# A minibinder against antibiotic biosynthesis monooxygenase

The target is an antibiotic biosynthesis monooxygenase from Mycobacteriales, or possibly one domain of it. Its site combines a helical stretch rich in charged residues with a neighbouring strand, and offers leucine, proline, isoleucine and tryptophan side chains for nonpolar packing.

Target sequence: MHTAFIRVRVRPEHAERAARAMLGLVEPTLAEPGCITYEFYRDLDDPGLFHCFEHWDTRQSLDDHGSTVHVRAFLDEFGPVIEQWDSHHTVGLS

Starting binder, 92 residues: GEEEELVLRVVKRILRKAGVEDEEEIERFKSIEESEEILEFFLEFKRKVSEEDPNSTDFYNIEFMLFKILAAYKAGDEDLIEIAEEILKELD

The predicted pose of the binder on its target:
């Protein structure tokens, strides 16, 4: 089982459009083979900061997710305006 | 032009930093117009690394650099050169 915690920061003027696009990723991603959890959260202090929690049955399922049309389209549109991206890949202690 | 040459150079630096060791494969790319082929090459590399070493995660933050510069190129982003220069600084 593979768990990732991701932080994505966009310029505040793009935040509302980016939030809608992130929400649009949720249903297609949950339909992918091996997706267990796929959730976005808006930071309460930083208006352009978003957090994503991902839980996948295997690392390969997560890597395949990166190749999907919906992820590729999102990155093509919003990649240039992302100011910060941090990915933390983990295994459960429990 | 000079822009496309800079972007291609940056992309090749990203591939090397991500751990791609086959210089002949990297140097076969002659133009950033091959951006889709470059992306497919990287995704296949990632697949192979994940199969051989399930705990290797070093390339995930570096891969974002590749996605960002390629997206900026495809969009004709007016900040393309600035994005390329920022990536070069981060790779150092």
């Amino acid at each position: 089982m593979h768990t990732a915690f991701i932080r994505v920061r966009v310029r505040p003027e793009h935040a509302e459009r980016a939030a809608r696009a992130m929400l649009g990723l949720v249903e297609p991603t949950l339909a992918e083979p091996g997706c267990i959890t796929y959730e976005f959260y808006r930071d309460l202090d930083d208006p352009g900061l978003f957090h994503c929690f991902e839980h996948w049955d295997t690392r390969q399922s997560l890597d395949d997710h990166g190749s999907t049309v919906h992820v590729r389209a999102f990155l093509d549109e919003f990649g240039p305006v992302i100011e910060q991206w941090d990915s933390h890949h983990t295994v459960g202690l429990s | 032009g000079e822009e496309e040459e800079l972007v291609l150079r940056v992309v090749k630096r990203i591939l090397r930093k991500a751990g791609v060791e086959d210089e002949e494969e990297i140097e076969r790319f002659k133009s950033i117009e091959e951006s889709e082929e470059i992306l497919e090459f990287f995704l296949e590399f990632k697949r192979k690394v994940s199969e051989e070493d399930p705990n290797s995660t070093d390339f995930y933050n570096i891969e974002f650099m590749l996605f960002k510069i390629l997206a900026a190129y495809k969009a004709g982003d007016e900040d393309l050169i600035e994005i390329a220069e920022e990536i070069l600084k981060e790779l150092d």

All structures and outcomes here are computed rather than measured, so real binding may differ.

At the start, binder helix 3 meets target Arg59, Asp63 and Arg72. Binder helix 4 runs from target His89, past Trp85 and Leu75, to Asp76 and Pro80. Each mutant is made from the best design so far and compared with it.

## Binder helices 3 and 4

Q: True or false: compared with the starting design, p.Ala75Gln changes predicted binding very little.

A: False; predicted binding improves. Binder Ala75, at the end of helix 4, has no stable contact with the target. Glutamine reaches far enough to hydrogen-bond to the backbone of target Asp76 and Glu77 and to rest against Pro80, which probably explains the gain. Elsewhere, binder Tyr60 settles against target Arg59. The substitution is carried forward.

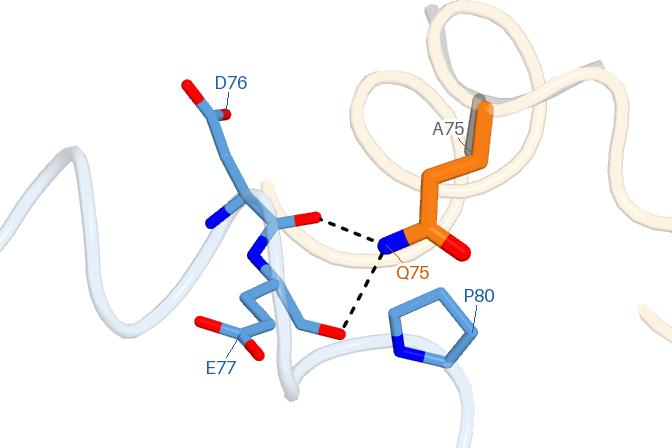
The p.Ala75Gln substitution beside target Asp76, Glu77 and Pro80, with the old side chain gray, the new one orange and target residues blue. These views use one predicted model apiece and draw its polar contacts as dashes; the text goes by what most predictions agree on, which may be fewer bonds.

Q: Classify the predicted effect of p.Ser50Asn with p.Asn55Gln on affinity: enhancing, neutral or detrimental?

A: Detrimental. Binder Ser50 hydrogen-bonds to target Arg59 and Asp63 and lies against Arg59, whereas asparagine keeps only the Asp63 bond. Binder position 55 loses its faint contact with Arg59, and binder Asn61 loses its bond to the backbone of target Ser87. Asparagine may fit poorly where the smaller serine sits, though either substitution could be responsible. Neither is kept.

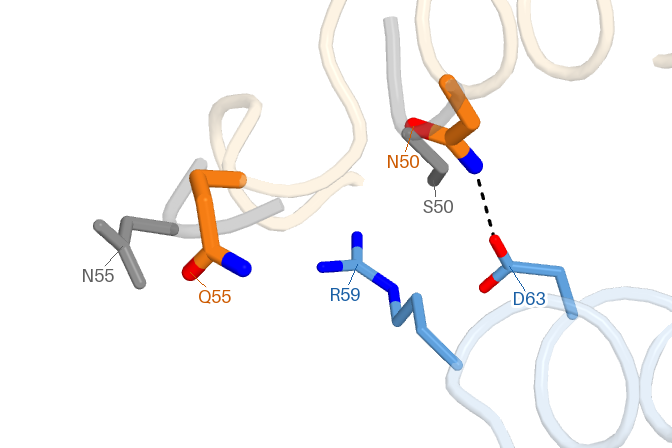
The p.Ser50Asn and p.Asn55Gln substitutions with target Arg59 and Asp63.

Q: Is the p.Phe41Leu mutant expected to bind less well than the best design so far?

A: No, it is expected to bind about as well. Neither side chain at this helix 3 position makes a lasting target contact. A salt bridge appears between binder Asp79 and target Arg11 without evident benefit, and Phe41 stays.

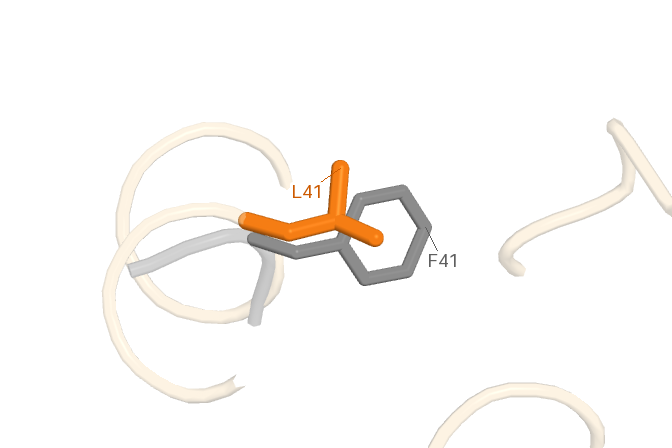
The p.Phe41Leu substitution, with no target residue near enough to draw.

## Around target Arg72, Asp76 and Pro80

Q: Label the mutant carrying p.Lys74His and p.Gln75Tyr as a gain, a loss or neutral for predicted binding.

A: A large loss. The substitutions remove the binder lysine that forms a salt bridge with target Asp76 and the glutamine that bonds to the adjacent target backbone. The mutant cannot be placed reliably on the target, so its contacts are unknown. A shorter, mostly uncharged histidine and a bulky tyrosine could each be poor replacements. Both are discarded.

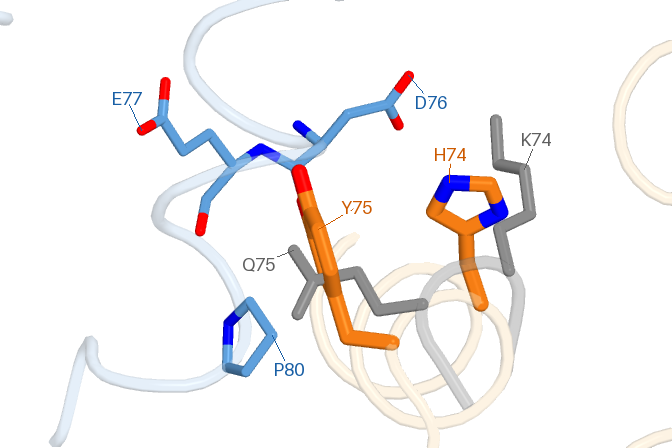
The p.Lys74His and p.Gln75Tyr substitutions with target Asp76, Glu77 and Pro80.

Q: What does p.Glu40Asp do to the binder's modelled affinity?

A: Nothing meaningful; modelled affinity holds steady. Either acid at this helix 3 position forms a salt bridge with target Arg72, whose long, flexible side chain can presumably accommodate the shorter partner. The substitution is not adopted here.

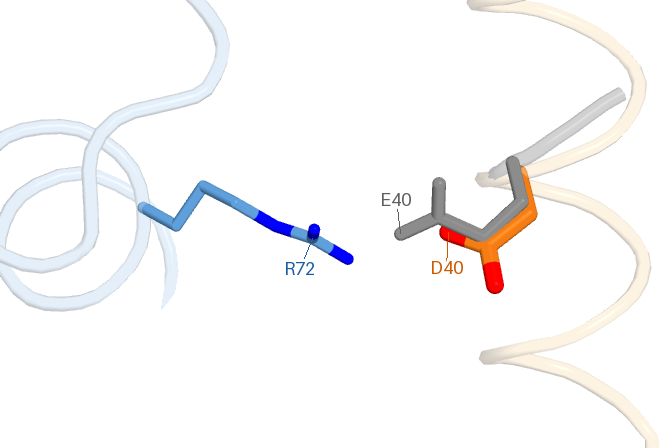
The p.Glu40Asp substitution beside target Arg72.

Q: Is the binder predicted to bind better with p.Ile83Val?

A: No, worse. Binder Ile83, in helix 5, leans on target Pro80. Valine is similarly nonpolar but one carbon smaller, and it fails to hold that contact, suggesting that reach matters. Ile83 stays.

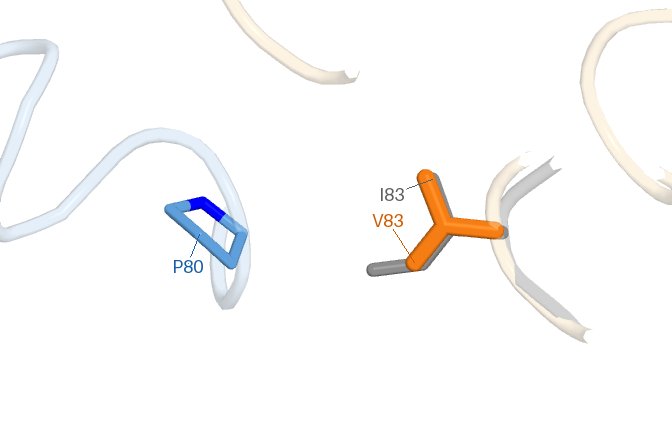
The p.Ile83Val substitution beside target Pro80.

## The target's Arg59 and Pro80 patches

Q: True or false: compared with the best design so far, p.Tyr60Glu changes computed binding very little.

A: False; computed binding deteriorates sharply. Binder Tyr60, in helix 4, hydrogen-bonds to target Arg59 and Asp63 while packing against Arg59 and His89. No dependable bound structure emerges for the mutant. Glutamate might seem a good partner for Arg59, but it gives up the aromatic ring and would probably bring negative charge close to Asp63. Tyr60 is retained.

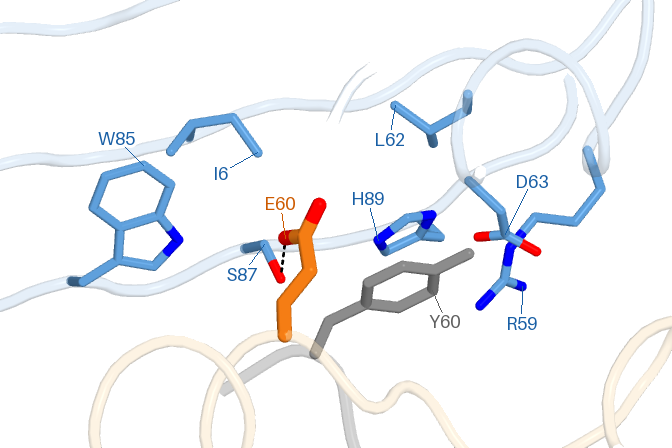
The p.Tyr60Glu substitution among target residues including Arg59, Asp63, Trp85 and His89.

Q: Classify the combined effect of p.Glu36Tyr, p.Thr57Gly, p.Ala72Trp and p.Gln75Leu on predicted affinity: enhancing, neutral or detrimental?

A: Strongly detrimental. Beforehand, binder Glu36 forms a salt bridge with target Arg72, binder Thr57 and Ala72 touch target His89 and Pro80 respectively, and binder Gln75 bonds to the target backbone. The mutant's placement is too uncertain to assign contacts. Lost charge, a helix loosened by glycine, crowding by tryptophan or the missing amide could each contribute. None of the substitutions is kept.

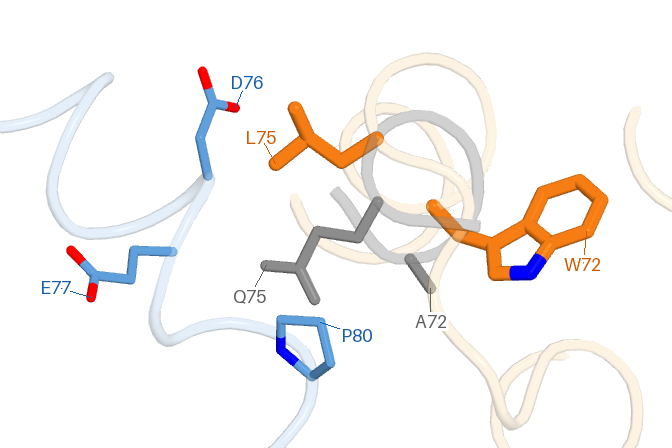
The p.Gln75Leu and p.Ala72Trp substitutions, overlaid on the earlier design's pose, with target Asp76, Glu77 and Pro80.

Q: Is the p.Ser50Gln mutant predicted to bind less well than the best design so far?

A: Yes, far less well. Binder Ser50 sits against target Arg59 and bonds to both it and Asp63; with glutamine, no convincing arrangement of the complex is found. Glutamine, like the earlier asparagine, can form hydrogen bonds, so the likely difficulty is size or geometry. Ser50 stays.

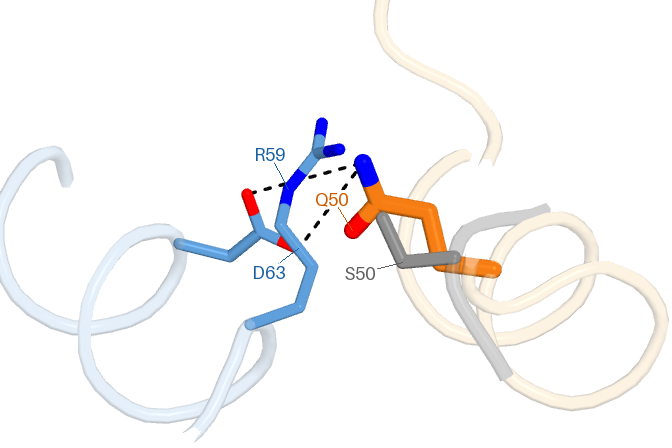
The p.Ser50Gln substitution with target Arg59 and Asp63.

Q: Label the p.Gln75Glu mutant as a gain, a loss or neutral for modelled binding.

A: A loss. Binder Gln75 bonds to the backbone of target Asp76 and Glu77 and rests on Pro80, while glutamate only grazes Asp76. Although similar in shape, a carboxylate cannot donate hydrogen bonds to backbone carbonyls, and these acidic neighbours probably repel it. Gln75 is retained.

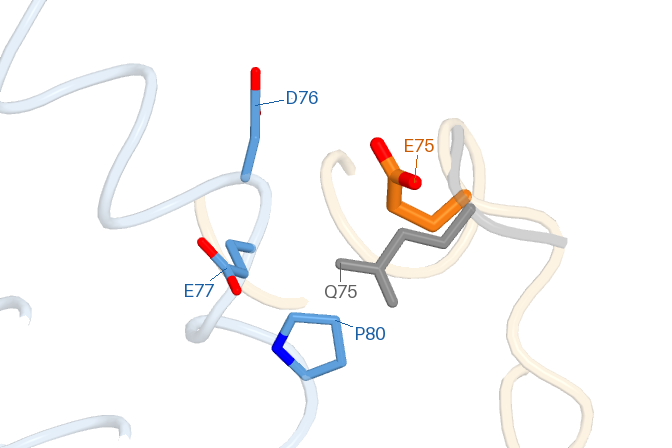
The p.Gln75Glu substitution with target Asp76, Glu77 and Pro80.

## The target's helical face, from Arg59 to Leu75

Q: What does p.Leu43Asp do to the binder's predicted affinity?

A: Raises it. Binder Leu43, in helix 3, merely brushes target Ser67. Aspartate hydrogen-bonds to Ser67 and forms a salt bridge with target Arg72, so a polar side chain appears to suit these surroundings better.

Nearby contacts shift too. At target Asp63, binder Lys46 trades packing for a salt bridge and binder Ser50 loses its hydrogen bond, while binder Tyr60 moves its packing from Arg59 to Asp63. The substitution is carried forward.

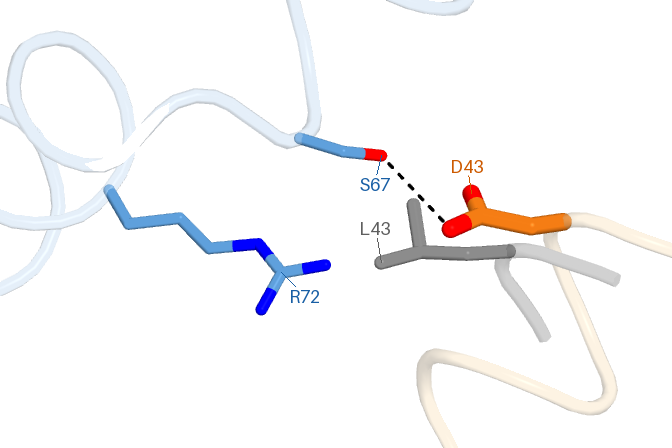
The p.Leu43Asp substitution with target Ser67 and Arg72.

Q: Is the binder expected to bind better with p.Phe67His and p.Asp77Ser?

A: Yes, better. At binder position 67, histidine lies against target Leu75 as phenylalanine does. At loop position 77, serine skims target Pro80 as aspartate does. These contacts do not explain the gain, and neither substitution can be credited alone. Both are kept.

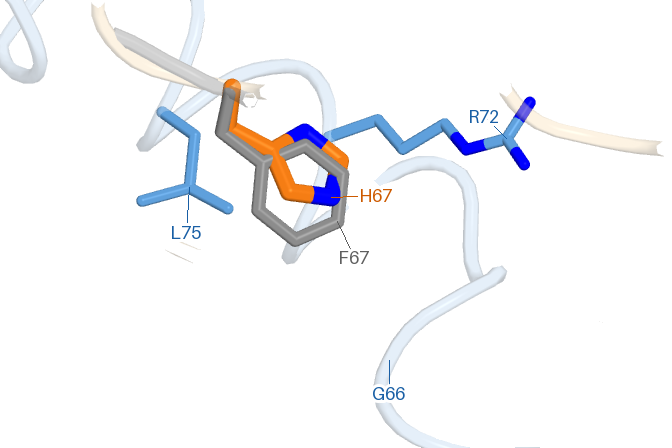
The p.Phe67His substitution with target Gly66, Arg72 and Leu75.

Q: True or false: compared with the best design so far, p.Phe59Ile changes predicted binding very little.

A: False; predicted binding improves. Either residue at this helix 4 position makes only marginal contact with target Arg59. Elsewhere, binder Lys46 and Arg47 come to rest on target Asp63, and Arg47 bonds to its backbone, while target Arg72 loses its packing with binder Leu39 and its salt bridge with binder Asp43. The benefit may be indirect, through a small adjustment of helix 3. Ile59 is carried forward.

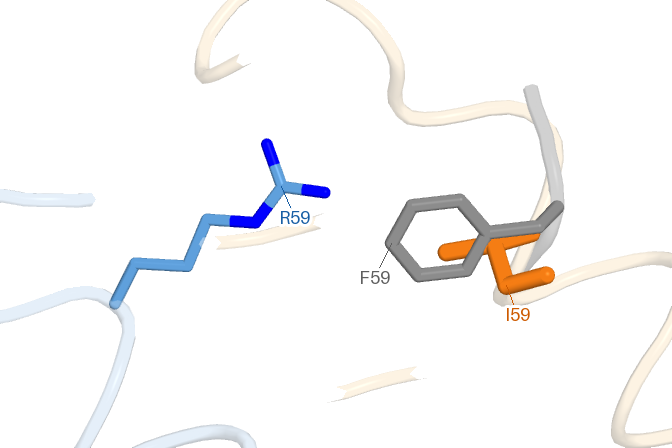
The p.Phe59Ile substitution near target Arg59.

Q: Classify the effect of p.Lys46Met with p.Ser50Val on computed affinity: enhancing, neutral or detrimental?

A: Strongly detrimental. Binder Lys46 packs against target Asp63, which methionine scarcely reaches. Binder Val50 still touches target Arg59 but, lacking serine's hydroxyl, bonds to neither Arg59 nor Asp63. Binder Arg47 also loses its contacts with Asp63 and its salt bridge with target Asp64. Nonpolar side chains seem ill suited to this charged patch, though their separate effects are unknown. Both are discarded.

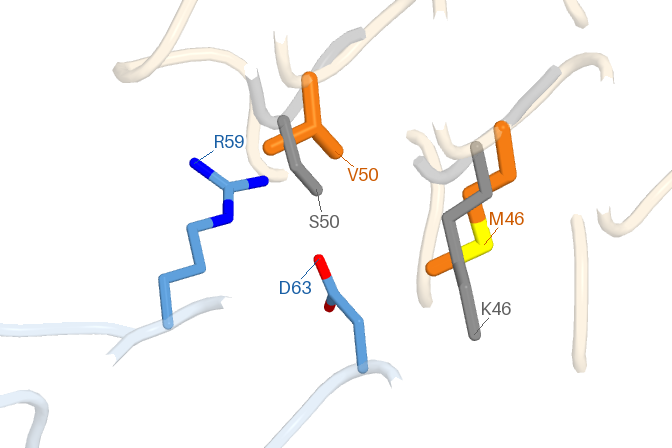
The p.Lys46Met and p.Ser50Val substitutions with target Arg59 and Asp63.

Q: Is the mutant carrying p.Arg13Glu, p.Glu40Asp, p.Phe45Tyr and p.Ser56Asn predicted to bind less well than the best design so far?

A: No, it is predicted to bind better. Binder positions 13 and 45 have no stable target contact before or after, and position 56 keeps its backbone hydrogen bond to target Arg59. Binder Glu40 has by now lost its hold on target Arg72, and Asp40 restores the salt bridge. Binder Leu39 and Asp43 also regain their contacts with Arg72.

That renewed grip may help, but p.Glu40Asp alone is neutral in the earlier design, so no single substitution can take the credit. All four are kept.

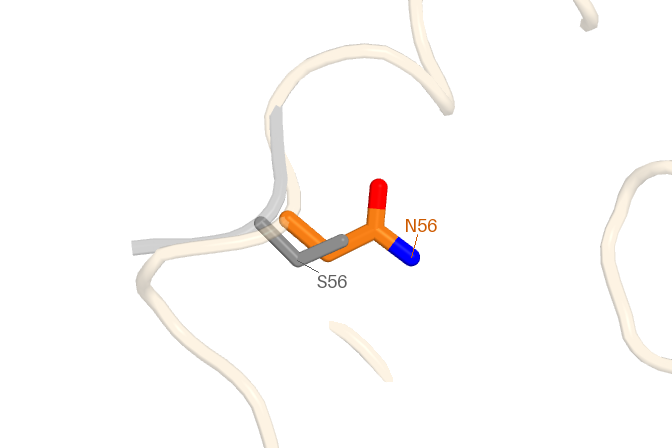
The p.Ser56Asn substitution, with no target residue near enough to draw.

Q: Label the p.Asp43Gln mutant as a gain, a loss or neutral for expected binding.

A: Neutral. Binder Asp43 bonds to target Ser67 and pairs with Arg72; glutamine instead bonds to the backbone of target Asp63 and lies against Ser67. Binder Arg47 loses its own bond to Ser67. This even trade suggests that hydrogen bonding matters more than negative charge at position 43. Asp43 stays.

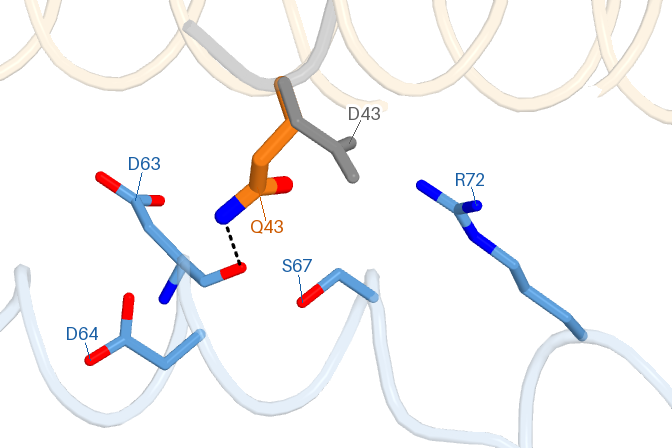
The p.Asp43Gln substitution with target Asp63, Asp64, Ser67 and Arg72.

## The whole interface

The best design overall carries p.Arg13Glu, p.Glu40Asp, p.Leu43Asp, p.Phe45Tyr, p.Ser56Asn, p.Phe59Ile, p.Phe67His, p.Ala75Gln and p.Asp77Ser. It is predicted to bind far better than the starting design, and its interface is modelled with confidence.

Final sequence: GEEEELVLRVVKEILRKAGVEDEEEIERFKSIEESEEILDFFDEYKRKVSEEDPNNTDIYNIEFMLHKILAAYKQGSEDLIEIAEEILKELD

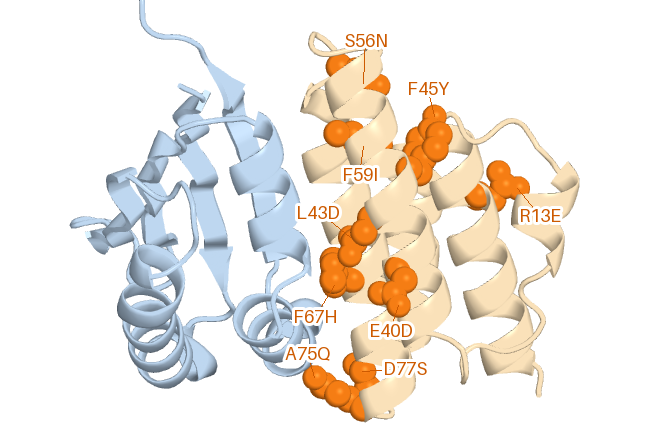
The final complex, with the target pale blue, the binder pale orange and side chains that differ from the start as orange spheres.

At target Arg59 and Asp63, the predictions favor a small hydroxyl-bearing serine at binder position 50 and a tyrosine at 60 that both packs and hydrogen-bonds. Binder Lys46 and Arg47 add basic side chains opposite target Asp63 and Asp64. Near target Ser67 and Arg72, the favored design has a hydrogen-bonding residue at binder position 43, alongside acids at 36 and 40.

Around target Asp76 and Pro80, the predictions favor glutamine's amide at binder position 75 and isoleucine's reach at 83, with Lys74 supplying a salt bridge. Binder Phe64, never varied, covers target Leu75, Ile82 and Trp85, and the ring of binder His67 also meets Leu75.

The predictions argue against larger side chains at binder position 50, glutamate at 60 or 75, and a shorter side chain at 83. Replacing binder Lys46 or Lys74, or putting bulky hydrophobic residues at 72 or 75, also looks risky, though that evidence comes only from combined substitutions.